# Reading a Greasy Strand Face with a Polar Rim: An Antibody Fv against a DUF3630 Protein

The target is a DUF3630 domain-containing protein from Photobacterium, and the binder is an antibody Fv. The site poses a mixed chemical problem. Its centre is a sheet surface rich in phenylalanine, isoleucine, valine and leucine, which rewards nonpolar contact. Around it lie charged and polar residues, many of them acidic, which need partners of their own. A good binder must satisfy both without letting one spoil the other.

Structures and outcomes alike are computed, not measured: each verdict is inferred from a structure prediction model's own scoring of the interface.

Target sequence: MKRGLIIDNNLTVNKTAILRVEFDSSFIILFFADQTVINICLKQDELHFSSDQAYYLVEAEFKRVQTEIQAYLDSEL

Starting antibody, heavy then light chain: VH: QVQLKQSGPGLVQPGGSLSITCTVSGFSLTNSYIHWVRQSPGKGLEWLGVILYTDLKAYNTPFTSRLSINKDNSKSQVFFKMNSLQSNDTAIYYCARASATDTKTLDYWGQGTLVTVSA VL: DIQMTQSPVILSVSPGERVSFSCRASQSVDDKLHWYQQRTNGSPRLLIKYASTLQSGIPSRFSGSGSGTDFTLSINSVESEDIADYYCQQSEKALRTFGAGTKLELK

Here is the predicted structure of the unmutated complex.
Amino acid sequence: MKRGLIIDNNLTVNKTAILRVEFDSSFIILFFADQTVINICLKQDELHFSSDQAYYLVEAEFKRVQTEIQAYLDSEL
Amino acid sequence: QVQLKQSGPGLVQPGGSLSITCTVSGFSLTNSYIHWVRQSPGKGLEWLGVILYTDLKAYNTPFTSRLSINKDNSKSQVFFKMNSLQSNDTAIYYCARASATDTKTLDYWGQGTLVTVSA
Amino acid sequence: DIQMTQSPVILSVSPGERVSFSCRASQSVDDKLHWYQQRTNGSPRLLIKYASTLQSGIPSRFSGSGSGTDFTLSINSVESEDIADYYCQQSEKALRTFGAGTKLELK
């Protein structure tokens, strides 16, 4: 099983370190066991996201990350 | 008991600024979203933005240049600040909660803050 | 944006009558449709969540139905305390949108 999840060119995270995930149509929040929080935001025109700890992804990459996380969580059930 | 209590200025000159503090009790800002919604005769209920329990913020795009939402978890306070108000910004402004267990609904609302922008 | 259209603008009924409120979305919102009550000088109050789930503390005379684009709020026997404005709101998109409301008044 591939443990790495590529967020963007600058960040890859270990899927097995994810404690909890919150999904939304426009963002994903990853909560890690070490209390690290990563906000993944869909680039769009309807909303403006603001955070120092956000990664902004175009639609194709946002969907890739969403699908990969969901597949991982489903495999752990 | 869950409560959201709002402060507010009441009357604002055109071009002026609005600051509202929403003080919460009966729950923690570390596990809730706080949304801001305004209500006016012309546009009805209009969603303005949200601050999540992770400090992530989202703003309705037309307001991005003049709206700022911040919070202080230790004081149980959320701060709404909007600049450059004009007459069509006259409305009742509400803060409202979405709990971490039901993030799609606004289950408790503040009493509202009437803001009048003089013509 | 998802536009929410409520009809009628005003409902006039007698106590004890059954009444229904209509809400239509401009595109599917699945079951992400919620109903709020607002009495004069009051704040909105959550009544029904996810189209049909009654919020805790709301009387059982309120009910909701629908999915996709067409939704209905019903009161099976109107009481005087039900005089208020009623709003639908979608949460399918992070950009929440509300209907313009339906006013319930007594004849």
């Amino acid at each position: 099983m591939k443990r790495g999840l590529i967020i963007d060119n600058n960040l890859t995270v270990n899927k097995t370190a994810i404690l909890r995930v919150e999904f939304d149509s426009s963002f994903i929040i990853l909560f890690f066991a070490d209390q690290t929080v990563i906000n993944i935001c869909l680039k769009q025109d309807e909303l403006h996201f603001s955070s120092d700890q956000a990664y902004y992804l175009v639609e194709a990459e946002f969907k890739r990350v969403q699908t990969e996380i969901q597949a991982y969580l489903d495999s752990e059930l | 008991q869950v409560q959201l209590k709002q402060s507010g200025p009441g009357l604002v000159q055109p071009g002026g600024s609005l600051s509202i503090t929403c003080t919460v009790s009966g729950f923690s800002l570390t596990n809730s979203y706080i949304h801001w919604v305004r209500q006016s005769p012309g546009k009805g209920l209009e969603w303005l933005g949200v601050i999540l329990y992770t400090d992530l913020k989202a703003y309705n795009t037309p307001f991005t240049s003049r709206l700022s939402i911040n919070k202080d978890n230790s004081k149980s306070q959320v701060f709404f600040k909007m600049n450059s108000l004009q007459s069509n910004d006259t409305a009742i402004y509400y803060c409202a909660r979405a709990s971490a267990t039901d993030t799609k609904t606004l289950d408790y609302w503040g009493q509202g803050t009437l803001v009048t922008v003089s013509a | 944006d998802i536009q929410m259209t409520q009809s009628p603008v005003i409902l006039s009924v007698s106590p004890g009558e059954r009444v229904s409120f209509s809400c239509r979305a401009s595109q599917s919102v699945d079951d992400k449709l919620h109903w709020y009550q607002q009495r004069t000088n009051g704040s909105p109050r959550l009544l029904i969540k996810y189209a049909s789930t009654l919020q805790s503390g709301i009387p059982s005379r309120f009910s909701g139905s629908g999915s996709g684009t067409d939704f209905t709020l019903s009161i099976n026997s109107v009481e005087s305390e039900d005089i208020a404005d009623y709003y639908c709101q979608q949460s399918e998109k992070a950009l929440r949108t509300f209907g313009a409301g339906t006013k319930l008044e007594l004849k």

Antibody residues carry the prefix H: or L: and are numbered sequentially along each chain; residues without a prefix belong to the target.

In the starting model, H:L52, H:T54 and H:L56 cover the greasy centre around F27, I29, V37 and F49. H:K57, H:Y59 and H:T61 pair backbone to backbone with S50, H48 and E46. At the rim, H:Y33 and H:Y53 hydrogen-bond to E22, H:K104 forms a salt bridge with D24, and L:K93 forms one with E46. This design is the first incumbent.

## H:L56->E

The H:L56->E variant's binding is predicted to fall far short of the incumbent's. H:L56, in CDR-H2, rests against F27, N39, C41 and F49. With glutamate there, the model no longer settles on a definite placement for the antibody. A likely reason is that a negative charge is costly to bury among nonpolar side chains. The starting design stays.

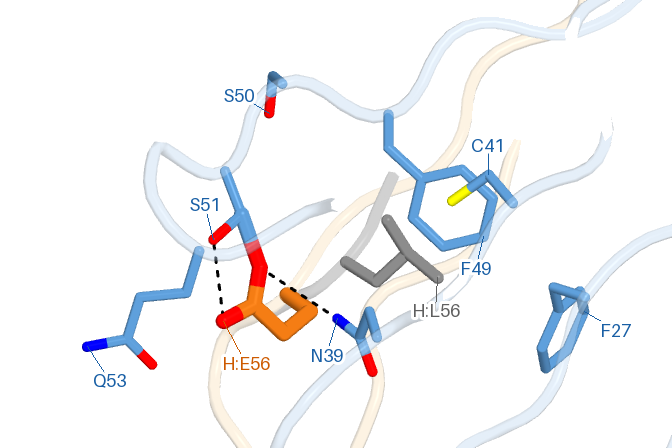
H:L56->E in close-up, with F27, N39, C41 and F49 among the target residues drawn. Throughout, dashed lines are the polar contacts of just the one model drawn; a bond that most other predictions lack is treated as absent in the text.

## H:L56->R

Relative to the incumbent, H:L56->R probably binds much worse, by the model's estimate. The same leucine is replaced, this time by a long, positively charged side chain, and again no definite placement emerges. Since both signs of charge fail here, the trouble plausibly lies in charge itself, set against a largely greasy patch. The starting design remains the incumbent.

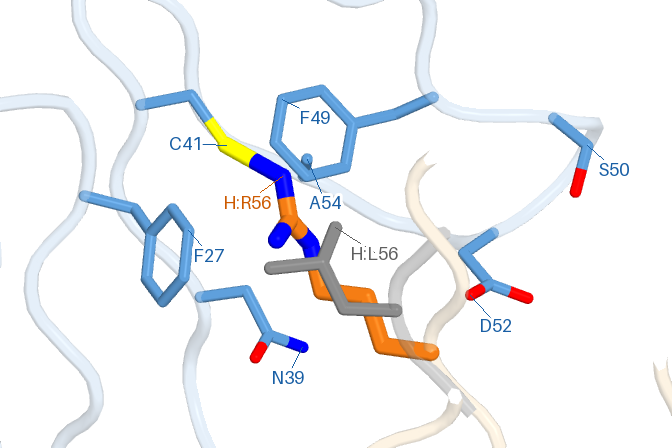
H:L56->R in close-up, with F27, N39, C41 and F49 among the target residues drawn.

## H:Y33->N

Honestly, the H:Y33->N candidate looks like a wash in the predictions. H:Y33, in CDR-H1, hydrogen-bonds to E22 and lies against E22 and F27. The shorter asparagine makes no lasting contact with the target, and H:T54 also loses its touch on V37. The contacts alone would suggest a loss, so they do not explain the tie. The incumbent is unchanged.

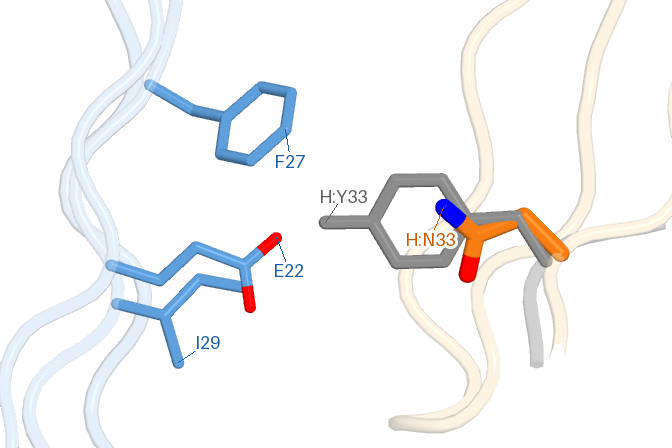
H:Y33->N in close-up, beside E22, F27 and I29.

## H:Y53->R

In the H:Y53->R variant, the bond with the target is predicted to be about as strong as in the incumbent. H:Y53, in CDR-H2, hydrogen-bonds to R20 and E22 and covers F31. Arginine keeps F31 and forms a salt bridge with E22, but places its positive charge near that of R20. That gain and that cost may roughly cancel. Nearby contacts shift too, with L:R96 now bridging to D24 and H:L56 leaving F27. The starting design stays.

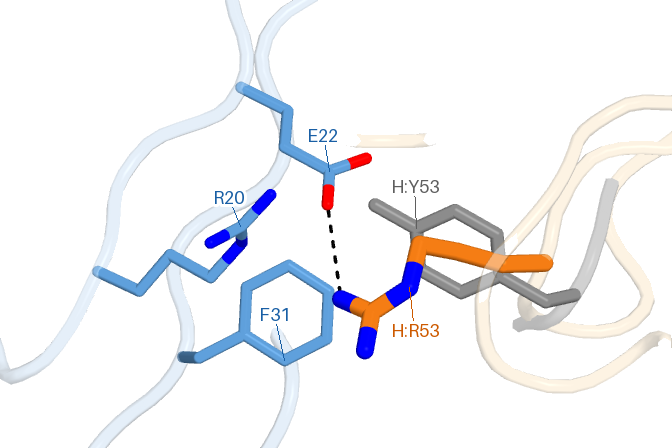
H:Y53->R in close-up, beside R20, E22 and F31.

## H:A58->L

The expected effect of H:A58->L on affinity is detrimental. H:A58, in CDR-H2, is a small residue against F49. Leucine reaches F27 as well, and the neighbouring H:Y59 gains contact with H48, yet the prediction still worsens. More nonpolar contact is evidently not enough; the added bulk may fit poorly in a tight spot. The incumbent is kept.

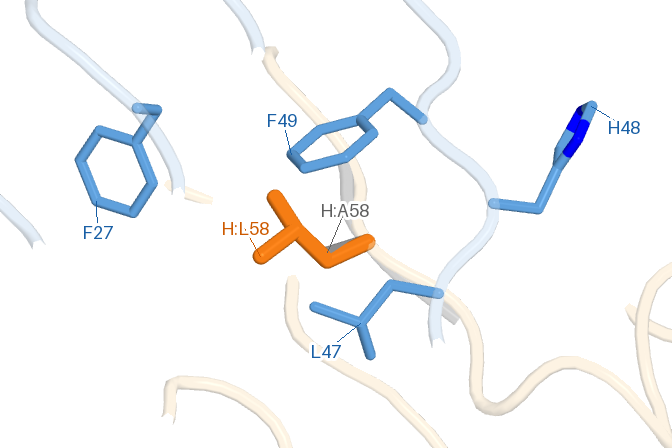
H:A58->L in close-up, beside F27, L47, H48 and F49.

## L:A94->S

The L:A94->S variant's binding is predicted to outperform the incumbent's. L:A94, in CDR-L3, makes only slight contact with D24, S25, S26 and L47. The serine side chain hydrogen-bonds to D24, S25 and S26, including the backbone of S26, while its own backbone bonds to S25. A small hydroxyl probably suits this polar loop better than a methyl group. Elsewhere, H:K104 gains a bond to the backbone of F23 and L:R96 a salt bridge with D24. This variant becomes the incumbent.

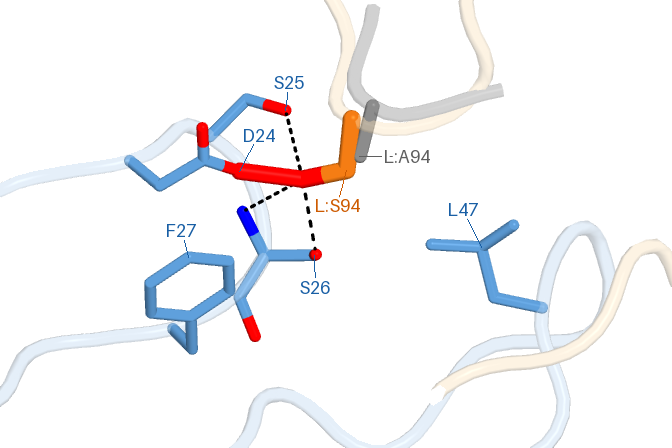
L:A94->S in close-up, beside D24, S25, S26, F27 and L47.

## H:D55->N

Relative to the new incumbent, H:D55->N probably binds about the same, according to the model. H:D55, in CDR-H2, only grazes S50, and asparagine does likewise. Removing a charge that has no close partner plausibly changes little. The incumbent, with L:S94, stays.

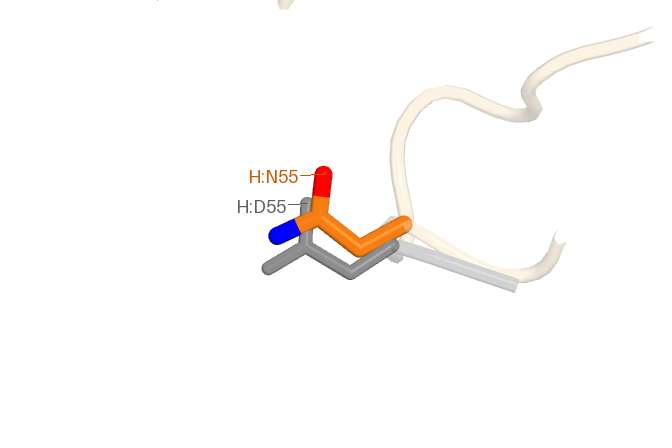
H:D55->N in close-up, with no target residue near enough to be drawn.

## H:S99->A

Honestly, the H:S99->A candidate looks like another predicted tie. H:S99 sits in CDR-H3 but has no lasting contact with the target, and neither does alanine. Losing a hydroxyl that meets nothing on the target would be expected to matter little. The incumbent carries on.

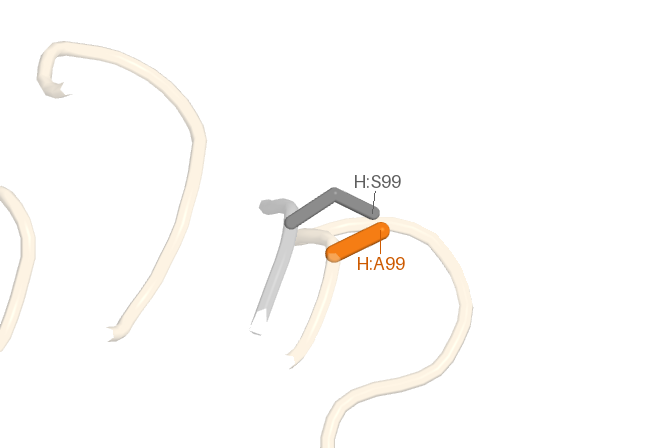
H:S99->A in close-up, with no target residue near enough to be drawn.

## H:K57->Y

In the H:K57->Y variant, the bond with the target is predicted to be weaker than in the incumbent. H:K57, in CDR-H2, pairs with S50 through its backbone and rests its side chain on the same residue. Tyrosine reproduces both contacts, so they do not explain the loss. The incumbent keeps its lysine.

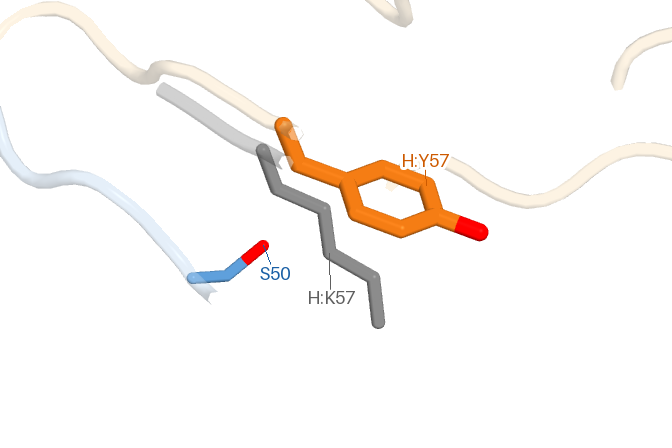
H:K57->Y in close-up, beside S50.

## H:Y53->I

No real effect on affinity is expected from H:Y53->I. In the current incumbent, H:Y53 hydrogen-bonds to E22 and covers F31. Isoleucine gives up the hydrogen bond but keeps F31. Together with the arginine result, this suggests that contact with F31 may be the part worth preserving. The incumbent stays.

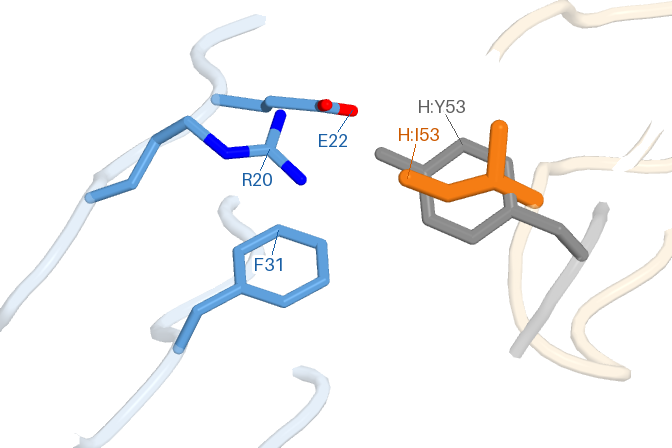
H:Y53->I in close-up, beside R20, E22 and F31.

## H:A100->Y

The H:A100->Y variant's binding is predicted to parallel the incumbent's. H:A100, in CDR-H3, lightly brushes R20. The much larger tyrosine brushes R20 and E22, still without a firm contact, so its extra size seems to find little to hold. The incumbent is unchanged.

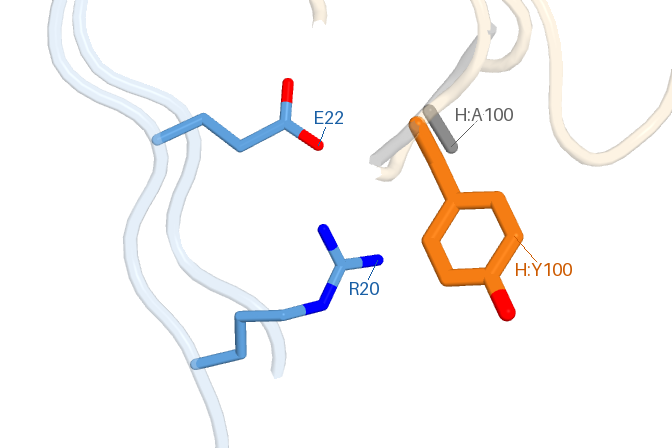
H:A100->Y in close-up, beside R20 and E22.

## L:L95->I

Relative to the incumbent, L:L95->I probably binds worse, in the model's view. L:L95, in CDR-L3, lies against E46 and L47, and isoleucine does too. What disappears is nearby: the backbone bond from L:D1 to E46 and the salt bridge from L:K93 to E46. The change in side-chain shape may disturb these neighbours. The incumbent keeps its leucine.

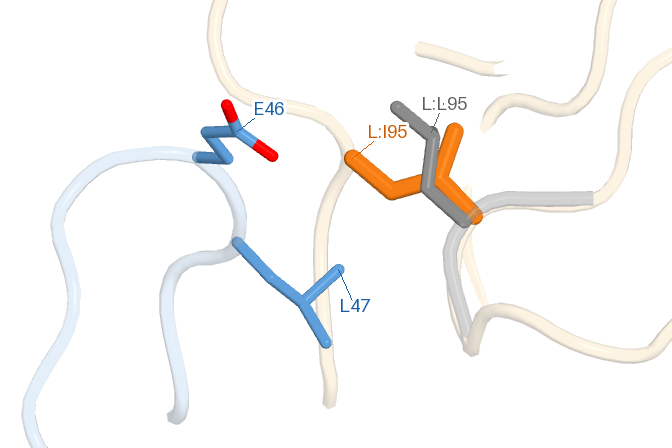
L:L95->I in close-up, beside E46 and L47.

## H:L52->F

Honestly, the H:L52->F candidate looks like an improvement, as predicted. H:L52, in CDR-H2, touches only F27. Phenylalanine spreads across F27, I29 and F49, and H:Y33 regains contact with E22, though L:R96 loses its salt bridge with D24. A broad aromatic ring probably covers this greasy surface better than leucine. The incumbent now carries both L:S94 and H:F52.

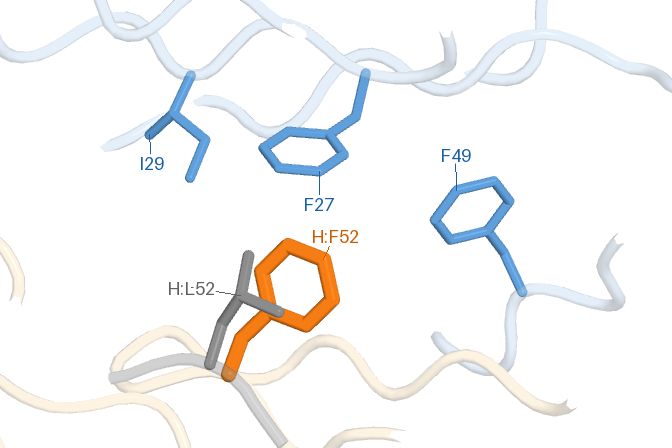
H:L52->F in close-up, beside F27, I29 and F49.

## H:A58->L, on the current incumbent

In this H:A58->L variant, the bond with the target is again predicted to be weaker than in the incumbent. Leucine adds L47 and H48 to the existing contact with F49. Meanwhile H:T54 leaves V37, L:K93 loses its salt bridge with E46, and L:L95 loses its contact there. The larger side chain may be crowding its surroundings. The incumbent stays.

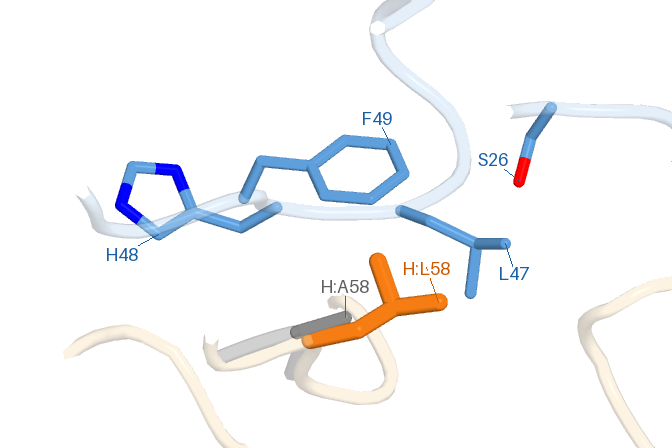
H:A58->L in close-up, beside S26, L47, H48 and F49.

## L:Q55->H

The expected effect of L:Q55->H on affinity is negligible. L:Q55, in CDR-L2, has no lasting contact with the target, and histidine gains none. A swap this far from the interface would plausibly go unnoticed. The incumbent stands.

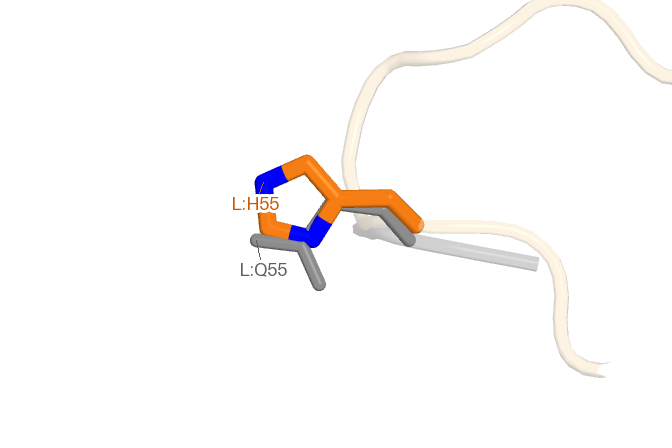
L:Q55->H in close-up, with no target residue near enough to be drawn.

## The final design

The best design overall is the starting antibody with L:A94->S and H:L52->F. It is predicted to bind better than the start, and the model is moderately confident in its interface.

Final antibody, heavy then light chain: VH: QVQLKQSGPGLVQPGGSLSITCTVSGFSLTNSYIHWVRQSPGKGLEWLGVIFYTDLKAYNTPFTSRLSINKDNSKSQVFFKMNSLQSNDTAIYYCARASATDTKTLDYWGQGTLVTVSA VL: DIQMTQSPVILSVSPGERVSFSCRASQSVDDKLHWYQQRTNGSPRLLIKYASTLQSGIPSRFSGSGSGTDFTLSINSVESEDIADYYCQQSEKSLRTFGAGTKLELK

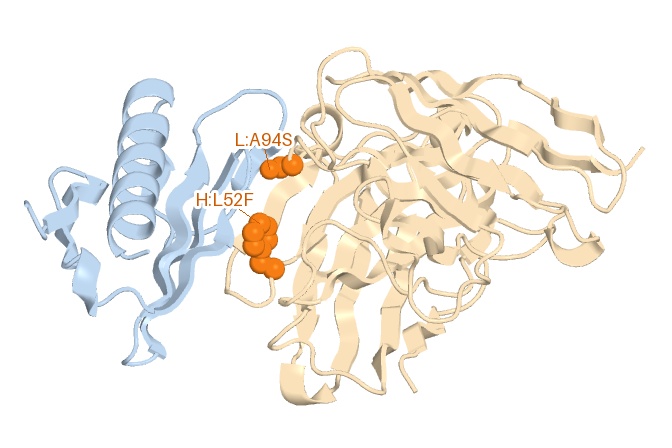
The whole final complex, target pale blue and antibody pale orange, with the two changed side chains as orange spheres.

## What this target wants from a binder

The predictions favor a nonpolar centre in CDR-H2. Position H:56 needs an uncharged, greasy side chain, as leucine is, and should avoid charge of either sign. Position H:52 favors a broad aromatic over leucine. Position H:58 favors small alanine; leucine fares worse in both backgrounds, despite added contacts.

At the rim, position L:94 favors a small hydroxyl that can bond with D24, S25 and S26. Position L:95 prefers leucine to isoleucine, perhaps because nearby partners of E46 depend on it. Position H:57 prefers lysine to tyrosine, for reasons the contacts leave open.

Other positions look tolerant of the changes tried: H:33, H:53, H:55, H:99, H:100 and L:55. At H:53, every side chain tried keeps F31 covered, so that contact is worth retaining. The backbone pairing with E46, H48 and S50, and the salt bridges to D24 and E46, belong to the final model too, but no substitution tests them directly.